Side chains at the interface between a minibinder and a LuxR family regulator

The target is a LuxR family transcriptional regulator from Streptomycetaceae, or possibly one domain of it: MVELQAGRREWFCALAWARVLGGQGREADAWETLAPYVATRWWTAVVAAAELLEGWGRIDEAIDLTRTGMEAGHPMALEAYTRLLARHGRAGEAFDLLVPHIHDWVLATALVDVASVAGRDE

The starting design is a minibinder of 66 residues: MSLSLEEFARIMRRQLRQILEELIEEAREGGLSEEWVRREYRRHERRARRIFRLYRRLKRREERRQ

A model of the two together, with the target as the first chain:
């Protein structure tokens, strides 16, 4: 558990530091801080990094990054990806991706929210 | 959408029962009121109804295309 425990502490510190750097306008340094975690394709790191990119206005990069996290198959990555798509004019695509997952409570919740944005609620 | 509407409704009701149990336990541990539990449960119940209506619509659309 030492390795897992140490990794968790390092992650929380890295994320906090990257957010500080981003707030200072040091986007390249913030990214470099998270890059080792993103490279492992760990869904938590990918989503956090995508949120930074989104906040910096780099929407296409954020979408591409979360798509990679979605390919890892984790339900929370799919939720993050589809909600990101919906926020940026691709709600129809998000809807289509979520329909097969209507039996999963979390993804079904995302689906009805996305359906509203896509105008498919009725 | 392989499940019948009745089967899907049973799954949704089971999920809501589990959510209620979790809310009651959370309220007990956190000293939260019965009113808090009812308010949170209604939120989930409304969402379940939205999910069910969407499933029903999608299932009917699928059947018409066949």
């Amino acid at each position: 558990m030492v390795e897992l425990q140490a990794g968790r502490r390092e992650w929380f510190c890295a994320l906090a530091w990257a957010r500080v750097l981003g707030g200072q306008g040091r986007e390249a340094d913030a990214w470099e801080t998270l890059a080792p975690y993103v490279a492992t394709r760990w869904w938590t790191a990918v989503v956090a990094a995508a949120e930074l990119l989104e906040g910096w206005g780099r929407i296409d990069e954020a979408i591409d990054l979360t798509r990679t996290g979605m390919e890892a198959g984790h339900p929370m990555a799919l939720e993050a990806y589809t909600r990101l798509l919906a926020r940026h004019g691709r709600a129809g695509e998000a809807f289509d991706l979520l329909v097969p997952h209507i039996h999963d409570w979390v993804l079904a919740t995302a689906l009805v929210d996305v359906a509203s944005v896509a105008g498919r609620d009725e | 959408m392989s499940l019948s509407l009745e089967e899907f409704a049973r799954i949704m009701r089971r999920q809501l029962r589990q959510i209620l149990e979790e809310l009651i336990e959370e309220a007990r541990e956190g000293g939260l009121s019965e009113e808090w539990v009812r308010r949170e449960y209604r939120r989930h119940e409304r969402r379940a109804r939205r999910i069910f209506r969407l499933y029903r619509r999608l299932k009917r659309r699928e059947e018409r295309r066949q």

The site is largely helical and nonpolar. Target helices present Phe95, Val99, Trp105, Ala108, Thr109, Leu111, Val112 and the acidic Asp113. One loop supplies Ile102 and His103, and another runs through Arg120, Asp121 and Glu122. The binder has two helices: the first meets His103 and Trp105, while the second extends across the site from Trp105 to Glu122. Throughout, residues numbered up to 66 are the binder's, and those with higher numbers are the target's.

All structures and changes in binding described here come from computation, with no measurement behind them. Each mutant is made from the running best and compared with it, and a substitution is carried forward only if it improves on that design.

We begin with H44V, in the second helix, where the binder's His44 rests against target Trp105. Predicted affinity falls sharply, and the mutant cannot be placed on the target with confidence. Valine is short, branches close to the backbone and is a relatively poor helix former, so it may both lose the contact between rings and unsettle the helix.

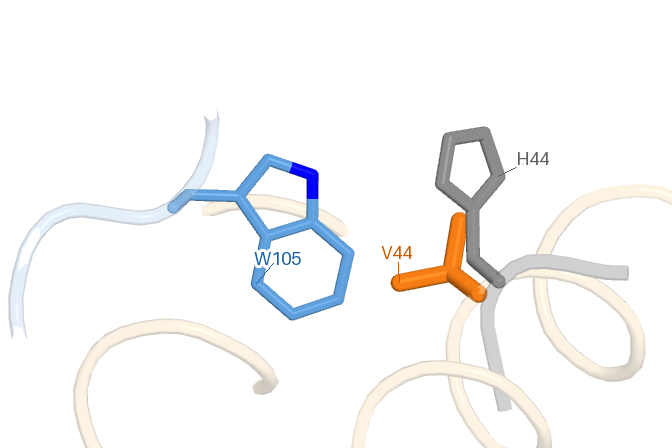
H44V beside target Trp105, with the old side chain in gray, the new one in orange and the target in blue. The close-ups each come from a single predicted structure, whose polar contacts are dashed; the discussion ignores those that don't recur across predictions.

I51Y puts tyrosine in place of Ile51, which lies against target Trp105 and Ala108. The modelled interface deteriorates severely, and no reliable binding arrangement emerges. A small residue such as Ala108 lets helices approach closely, and the space above it probably cannot hold an aromatic ring.

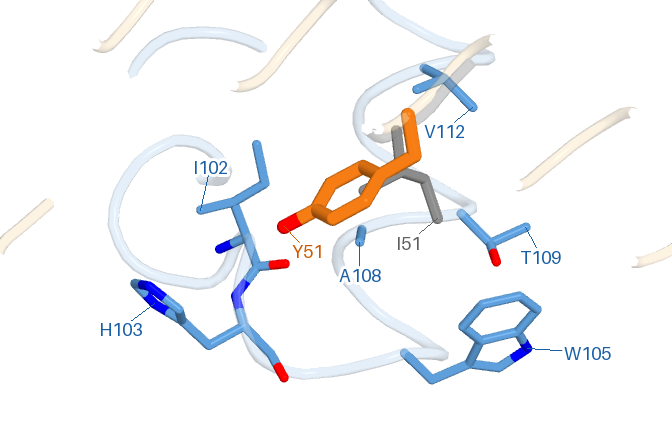
I51Y laid onto the earlier design's pose, among target Ile102, His103, Trp105, Ala108, Thr109 and Val112.

From the first helix, Gln15 also touches target Trp105. With Q15M, predicted affinity falls. Methionine still reaches the tryptophan, so the contacts do not explain the loss. Notice that making a side chain less polar is no guarantee of a gain, even beside an aromatic ring.

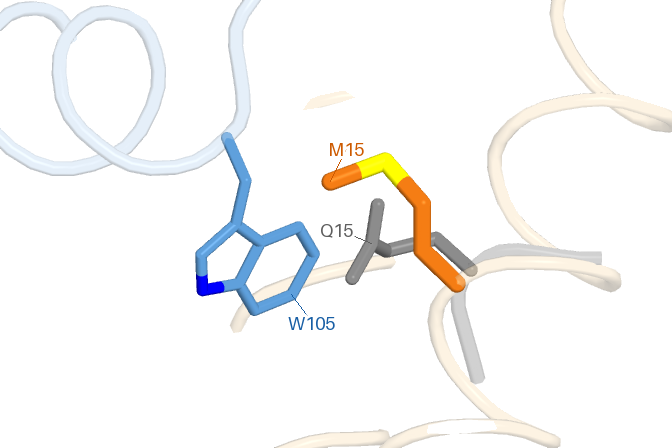
Q15M next to target Trp105.

Q15F replaces the same glutamine, offering Trp105 an aromatic neighbour. The modelled interface deteriorates. Phenylalanine does contact the tryptophan, while far along the site the binder's Arg57 stops packing against target Glu122. Taken with the methionine mutant, this suggests that the polar tip of Gln15 contributes something.

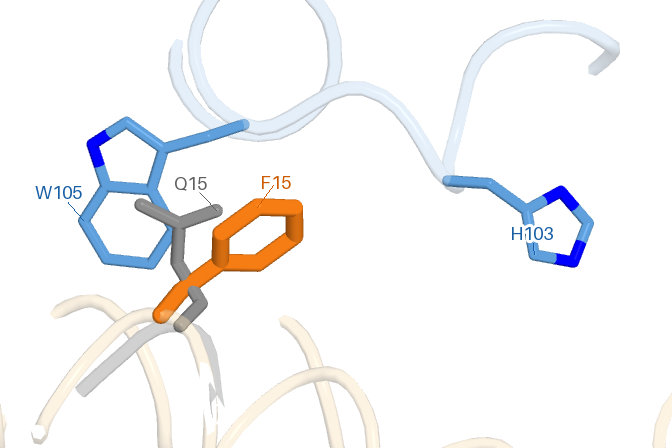
Q15F with target His103 and Trp105.

In H44W, the histidine ring lying against target Trp105 becomes a larger indole. The result is a steep fall in predicted affinity. The mutant has no trustworthy placement, so we cannot read its contacts, but the extra bulk may be hard to fit among the other side chains around Trp105.

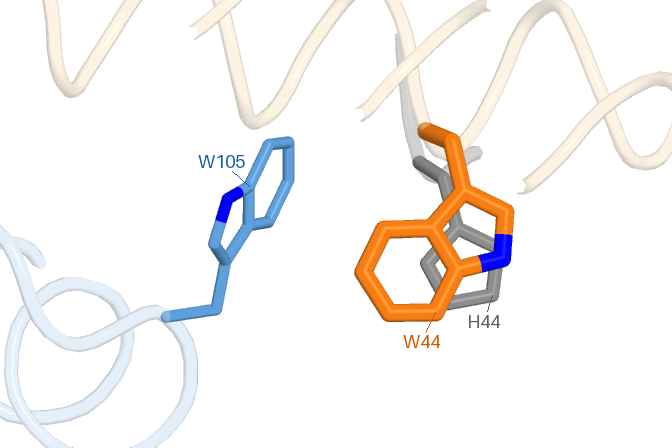
H44W in the starting design, beside target Trp105.

R57Q alters the other end of the site, where Arg57 hydrogen bonds to the backbone of target Arg120, Asp121 and Glu122 and lies against the acidic pair. The modelled interface improves, and this mutant becomes the running best. Gln57 keeps the backbone bonds to Arg120 and Glu122 and still leans on Glu122. The arginine formed no salt bridge here, so its charge may have been dispensable. A shorter, neutral amide can satisfy backbone groups, plausibly with less flexibility to give up on binding.

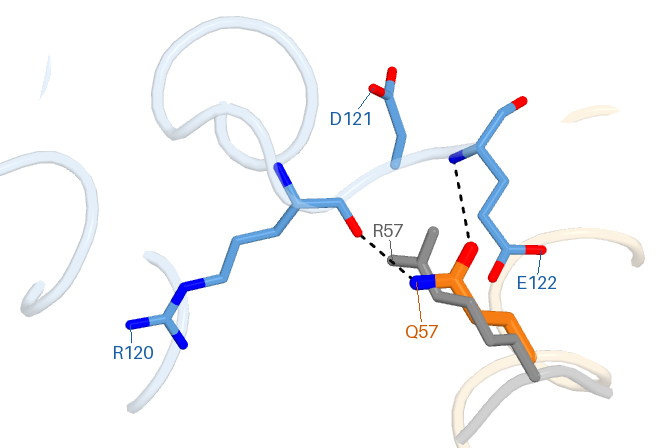
R57Q alongside target Arg120, Asp121 and Glu122.

With Gln57 in place, H44W is tried again, replacing the histidine that touches target Trp105. Predicted affinity falls, though less steeply than before. This time Trp44 can be seen against Trp105, and the binder's Arg47 loses its own contact with that residue. The indole seems to gain its place at a neighbour's expense.

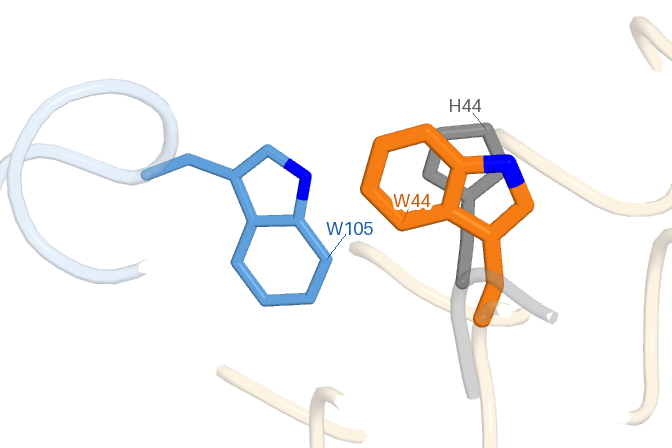
H44W in the design carrying Gln57, beside target Trp105.

I51V trims a single carbon from Ile51, which in the running best touches target Trp105, Ala108 and Val112. The modelled interface deteriorates greatly. Valine keeps Ala108 and Val112 but no longer reaches Trp105, and the binder's Gln15 and Arg47 lose the tryptophan too. Arg47 gains a salt bridge to target Asp113 but also comes near the like charge of target Arg83. Since both tyrosine and valine fare badly, this position probably demands a close fit that supports the surrounding packing.

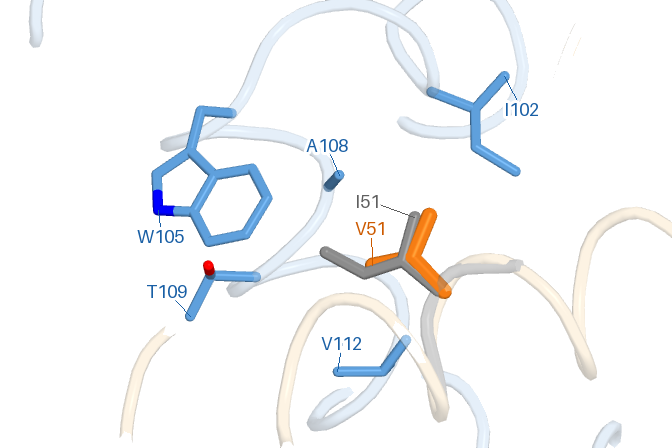
I51V among target Ile102, Trp105, Ala108, Thr109 and Val112.

Arg61, late in the second helix, only grazes target Arg120 and Glu122. The substitution R61Y lowers predicted affinity. Tyrosine finds no lasting contact, and the salt bridge from the binder's Arg50 to target Asp113 disappears. A positive charge near this acidic stretch may be useful even without close packing.

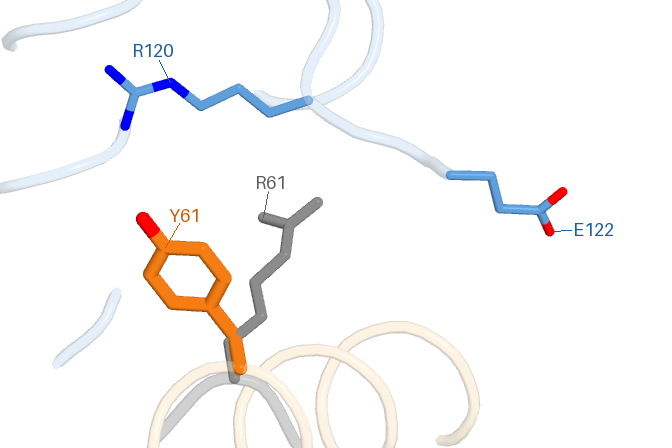
R61Y near target Arg120 and Glu122.

Y55P exchanges Tyr55, which covers target Ile102, for proline. Predicted affinity drops a long way, leaving no dependable model of the complex. Proline lacks the backbone amide hydrogen that a helix needs, so it likely distorts the helix carrying most of the interface. This mutant therefore says little about the value of the tyrosine ring itself.

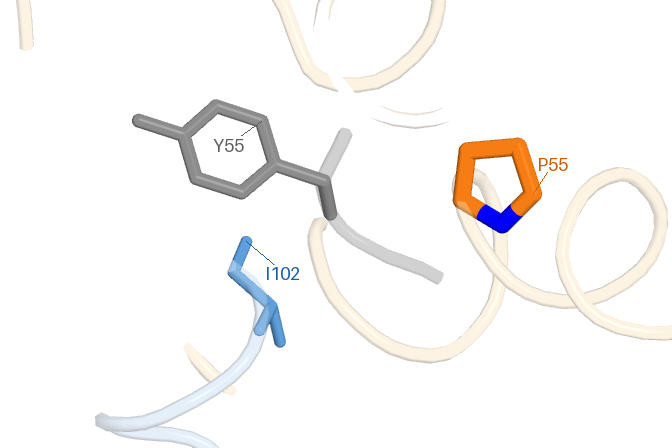
Y55P next to target Ile102.

Q15R gives the glutamine position beside target Trp105 a long, charged side chain. Predicted affinity is essentially unchanged, and Gln15 stays. Arginine lies along Trp105 and hydrogen bonds to the backbone of target His103, while the binder's Phe8 loses touch with target Ile102. Gain and loss may cancel. That arginine is tolerated where methionine and phenylalanine are costly fits a preference for a polar tip.

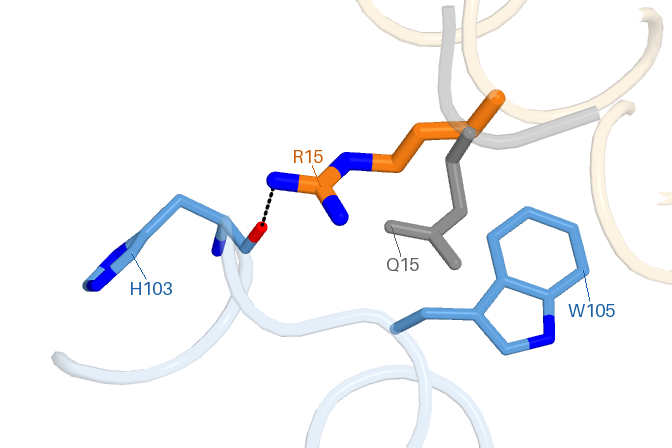
Q15R with target His103 and Trp105.

F8R brings arginine to the place where Phe8 sits against target Ile102 and His103. Here the modelled interface deteriorates drastically, and the binder's position becomes uncertain. The likely cause is the exchange of a broad nonpolar face for a charge that is costly to withdraw from water.

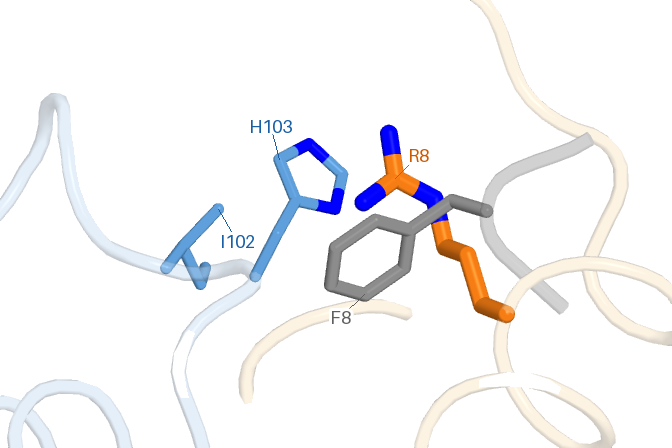
F8R beside target Ile102 and His103.

Met12 is another of the binder residues touching target Trp105. With M12L, predicted affinity rises, and Leu12 joins Gln57 in the running best. Leucine has the same partner as methionine, so the contacts alone give no reason. It has fewer rotatable bonds and suits a helix well, which may let it present a steadier surface to the indole.

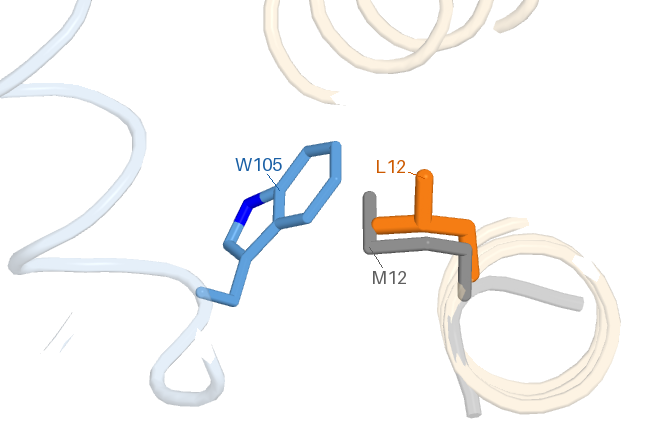
M12L against target Trp105.

R47M removes the charge from Arg47, which at this stage contacts target Trp105 and Thr109 and forms a salt bridge with Asp113. The modelled interface improves, and Met47 is carried forward. Methionine retains Trp105 and Thr109 and adds Val112. Elsewhere, Gln15 gains a hydrogen bond to the backbone of target His103, and Leu54 trades target Phe95 for Ala115. Neither position 47 nor Arg50 now pairs with Asp113. Fuller nonpolar packing apparently outweighs these salt bridges, which often contribute little when exposed to water.

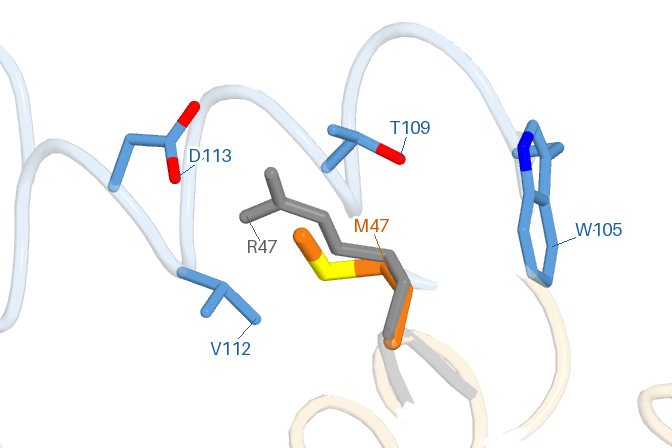
R47M among target Trp105, Thr109, Val112 and Asp113.

I11M changes a first-helix residue that just brushes target His103. Predicted affinity holds about level, so Ile11 is retained. Methionine makes fuller contact with His103, and the binder's Leu16 now reaches Trp105. Additional contacts need not bring a net gain, perhaps in this case because a flexible side chain must be ordered to make them.

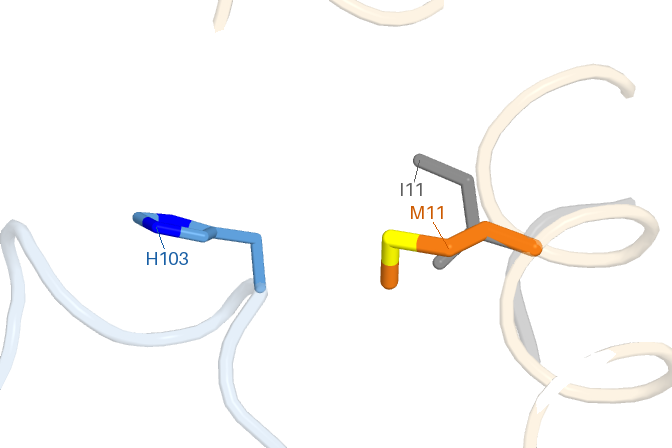
I11M next to target His103.

E26R reverses the charge of Glu26, a first-helix residue with no persistent target contact. The modelled interface is much the same, and the substitution is not kept. Arginine also stays clear of the target, presumably too far away for its charge to matter.

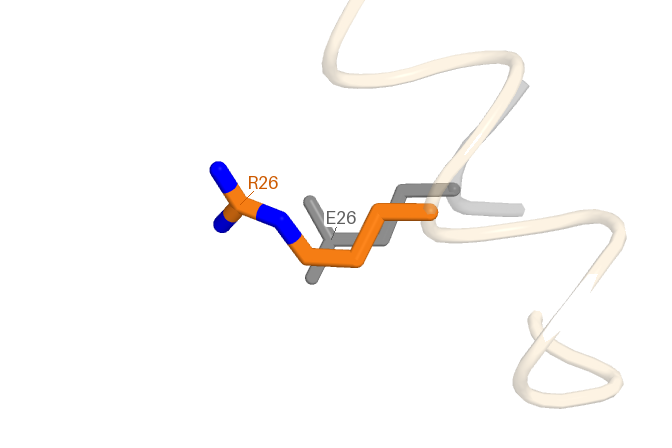
E26R on the binder, with no target residue near enough to draw.

A9G removes the methyl group of Ala9, which likewise has no regular partner on the target. There is no appreciable change in predicted affinity, and alanine remains. Glycine makes no stable contact either. It generally weakens helices, but any such cost does not show here.

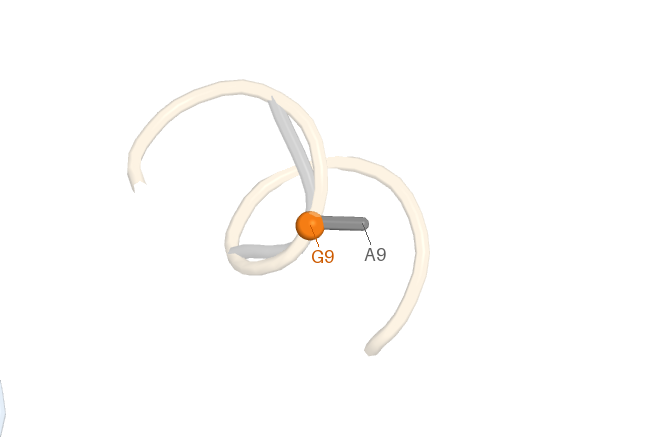
A9G on the binder, with no target residue in drawing range.

L54F enlarges Leu54, which nestles against target Leu111, Val112 and Ala115. A large fall in predicted affinity follows. Phenylalanine keeps Val112 and Ala115 but touches Phe95 in place of Leu111, and the binder's Leu58 loses Phe95. On the first helix, Phe8 parts from Ile102 and Gln15 loses its bond to His103. Such distant effects suggest that the ring is too bulky and shifts the whole binder.

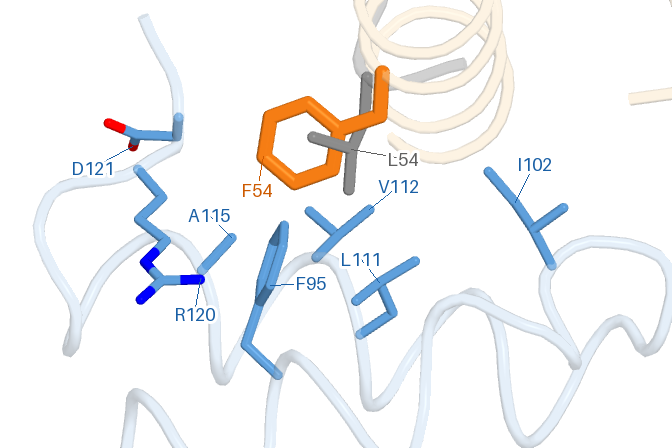
L54F with target Phe95, Ile102, Leu111, Val112, Ala115, Arg120 and Asp121.

L3F lies in the loop before the first helix, where Leu3 now makes only glancing contact with target His103. The modelled interface is about as good as before, and Leu3 stays. Phenylalanine does not settle on the target, suggesting that this position contributes little.

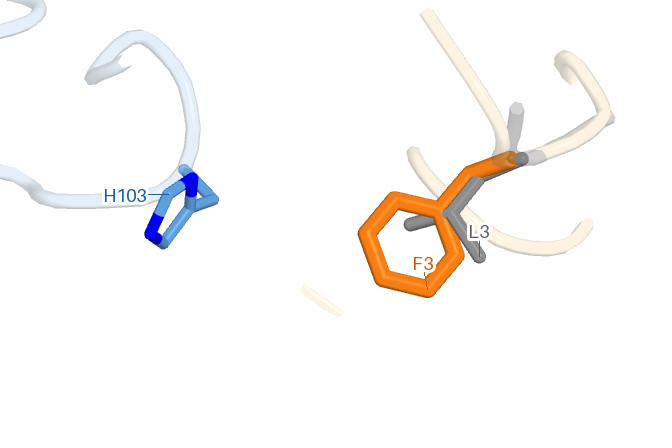
L3F near target His103.

The best design overall carries M12L, R47M and R57Q. Its interface is modelled with confidence, and its predicted affinity is far above that of the starting design.

Its sequence is: MSLSLEEFARILRRQLRQILEELIEEAREGGLSEEWVRREYRRHERMARRIFRLYRQLKRREERRQ

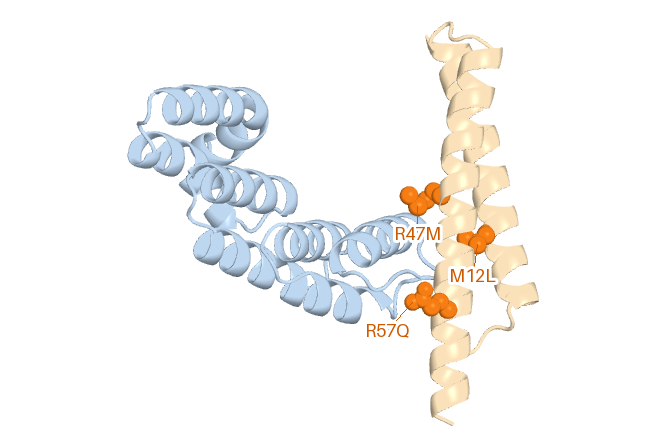
The final complex, with the target in pale blue, the binder in pale orange and the side chains changed by M12L, R47M and R57Q as orange spheres.

The predictions favor a binder that surrounds target Trp105 with closely fitted side chains from both helices: Leu12, Gln15, Ile19, His44, Met47, Ala48 and Ile51. Leucine is preferred to methionine at 12, and methionine to arginine at 47, even at the price of salt bridges to Asp113. Position 15 does best with a polar tip able to reach the His103 backbone. Histidine at 44 and isoleucine at 51 each outperform the smaller and larger replacements tried.

Beyond the tryptophan, the favored design covers target Ile102 with Phe8 and Tyr55, fits Leu54 against Leu111, Val112 and Ala115, and sets Leu58 on Phe95 and Val99, although Leu58, like Ile19 and Ala48, is untested by substitution. At 57, neutral glutamine is preferred to arginine for bonding to the backbone of target Arg120 and Glu122.

The predictions argue against aromatic bulk at 51 or 54, a shortened side chain at 51, nonpolar replacements at 15, arginine at 8, tyrosine in place of Arg61 and proline within the second helix. They are indifferent to the substitutions tried at the peripheral positions 3, 9, 11 and 26. What they reward on this target is nonpolar packing of well-matched size, flanked by hydrogen bonds to the backbone of its loops.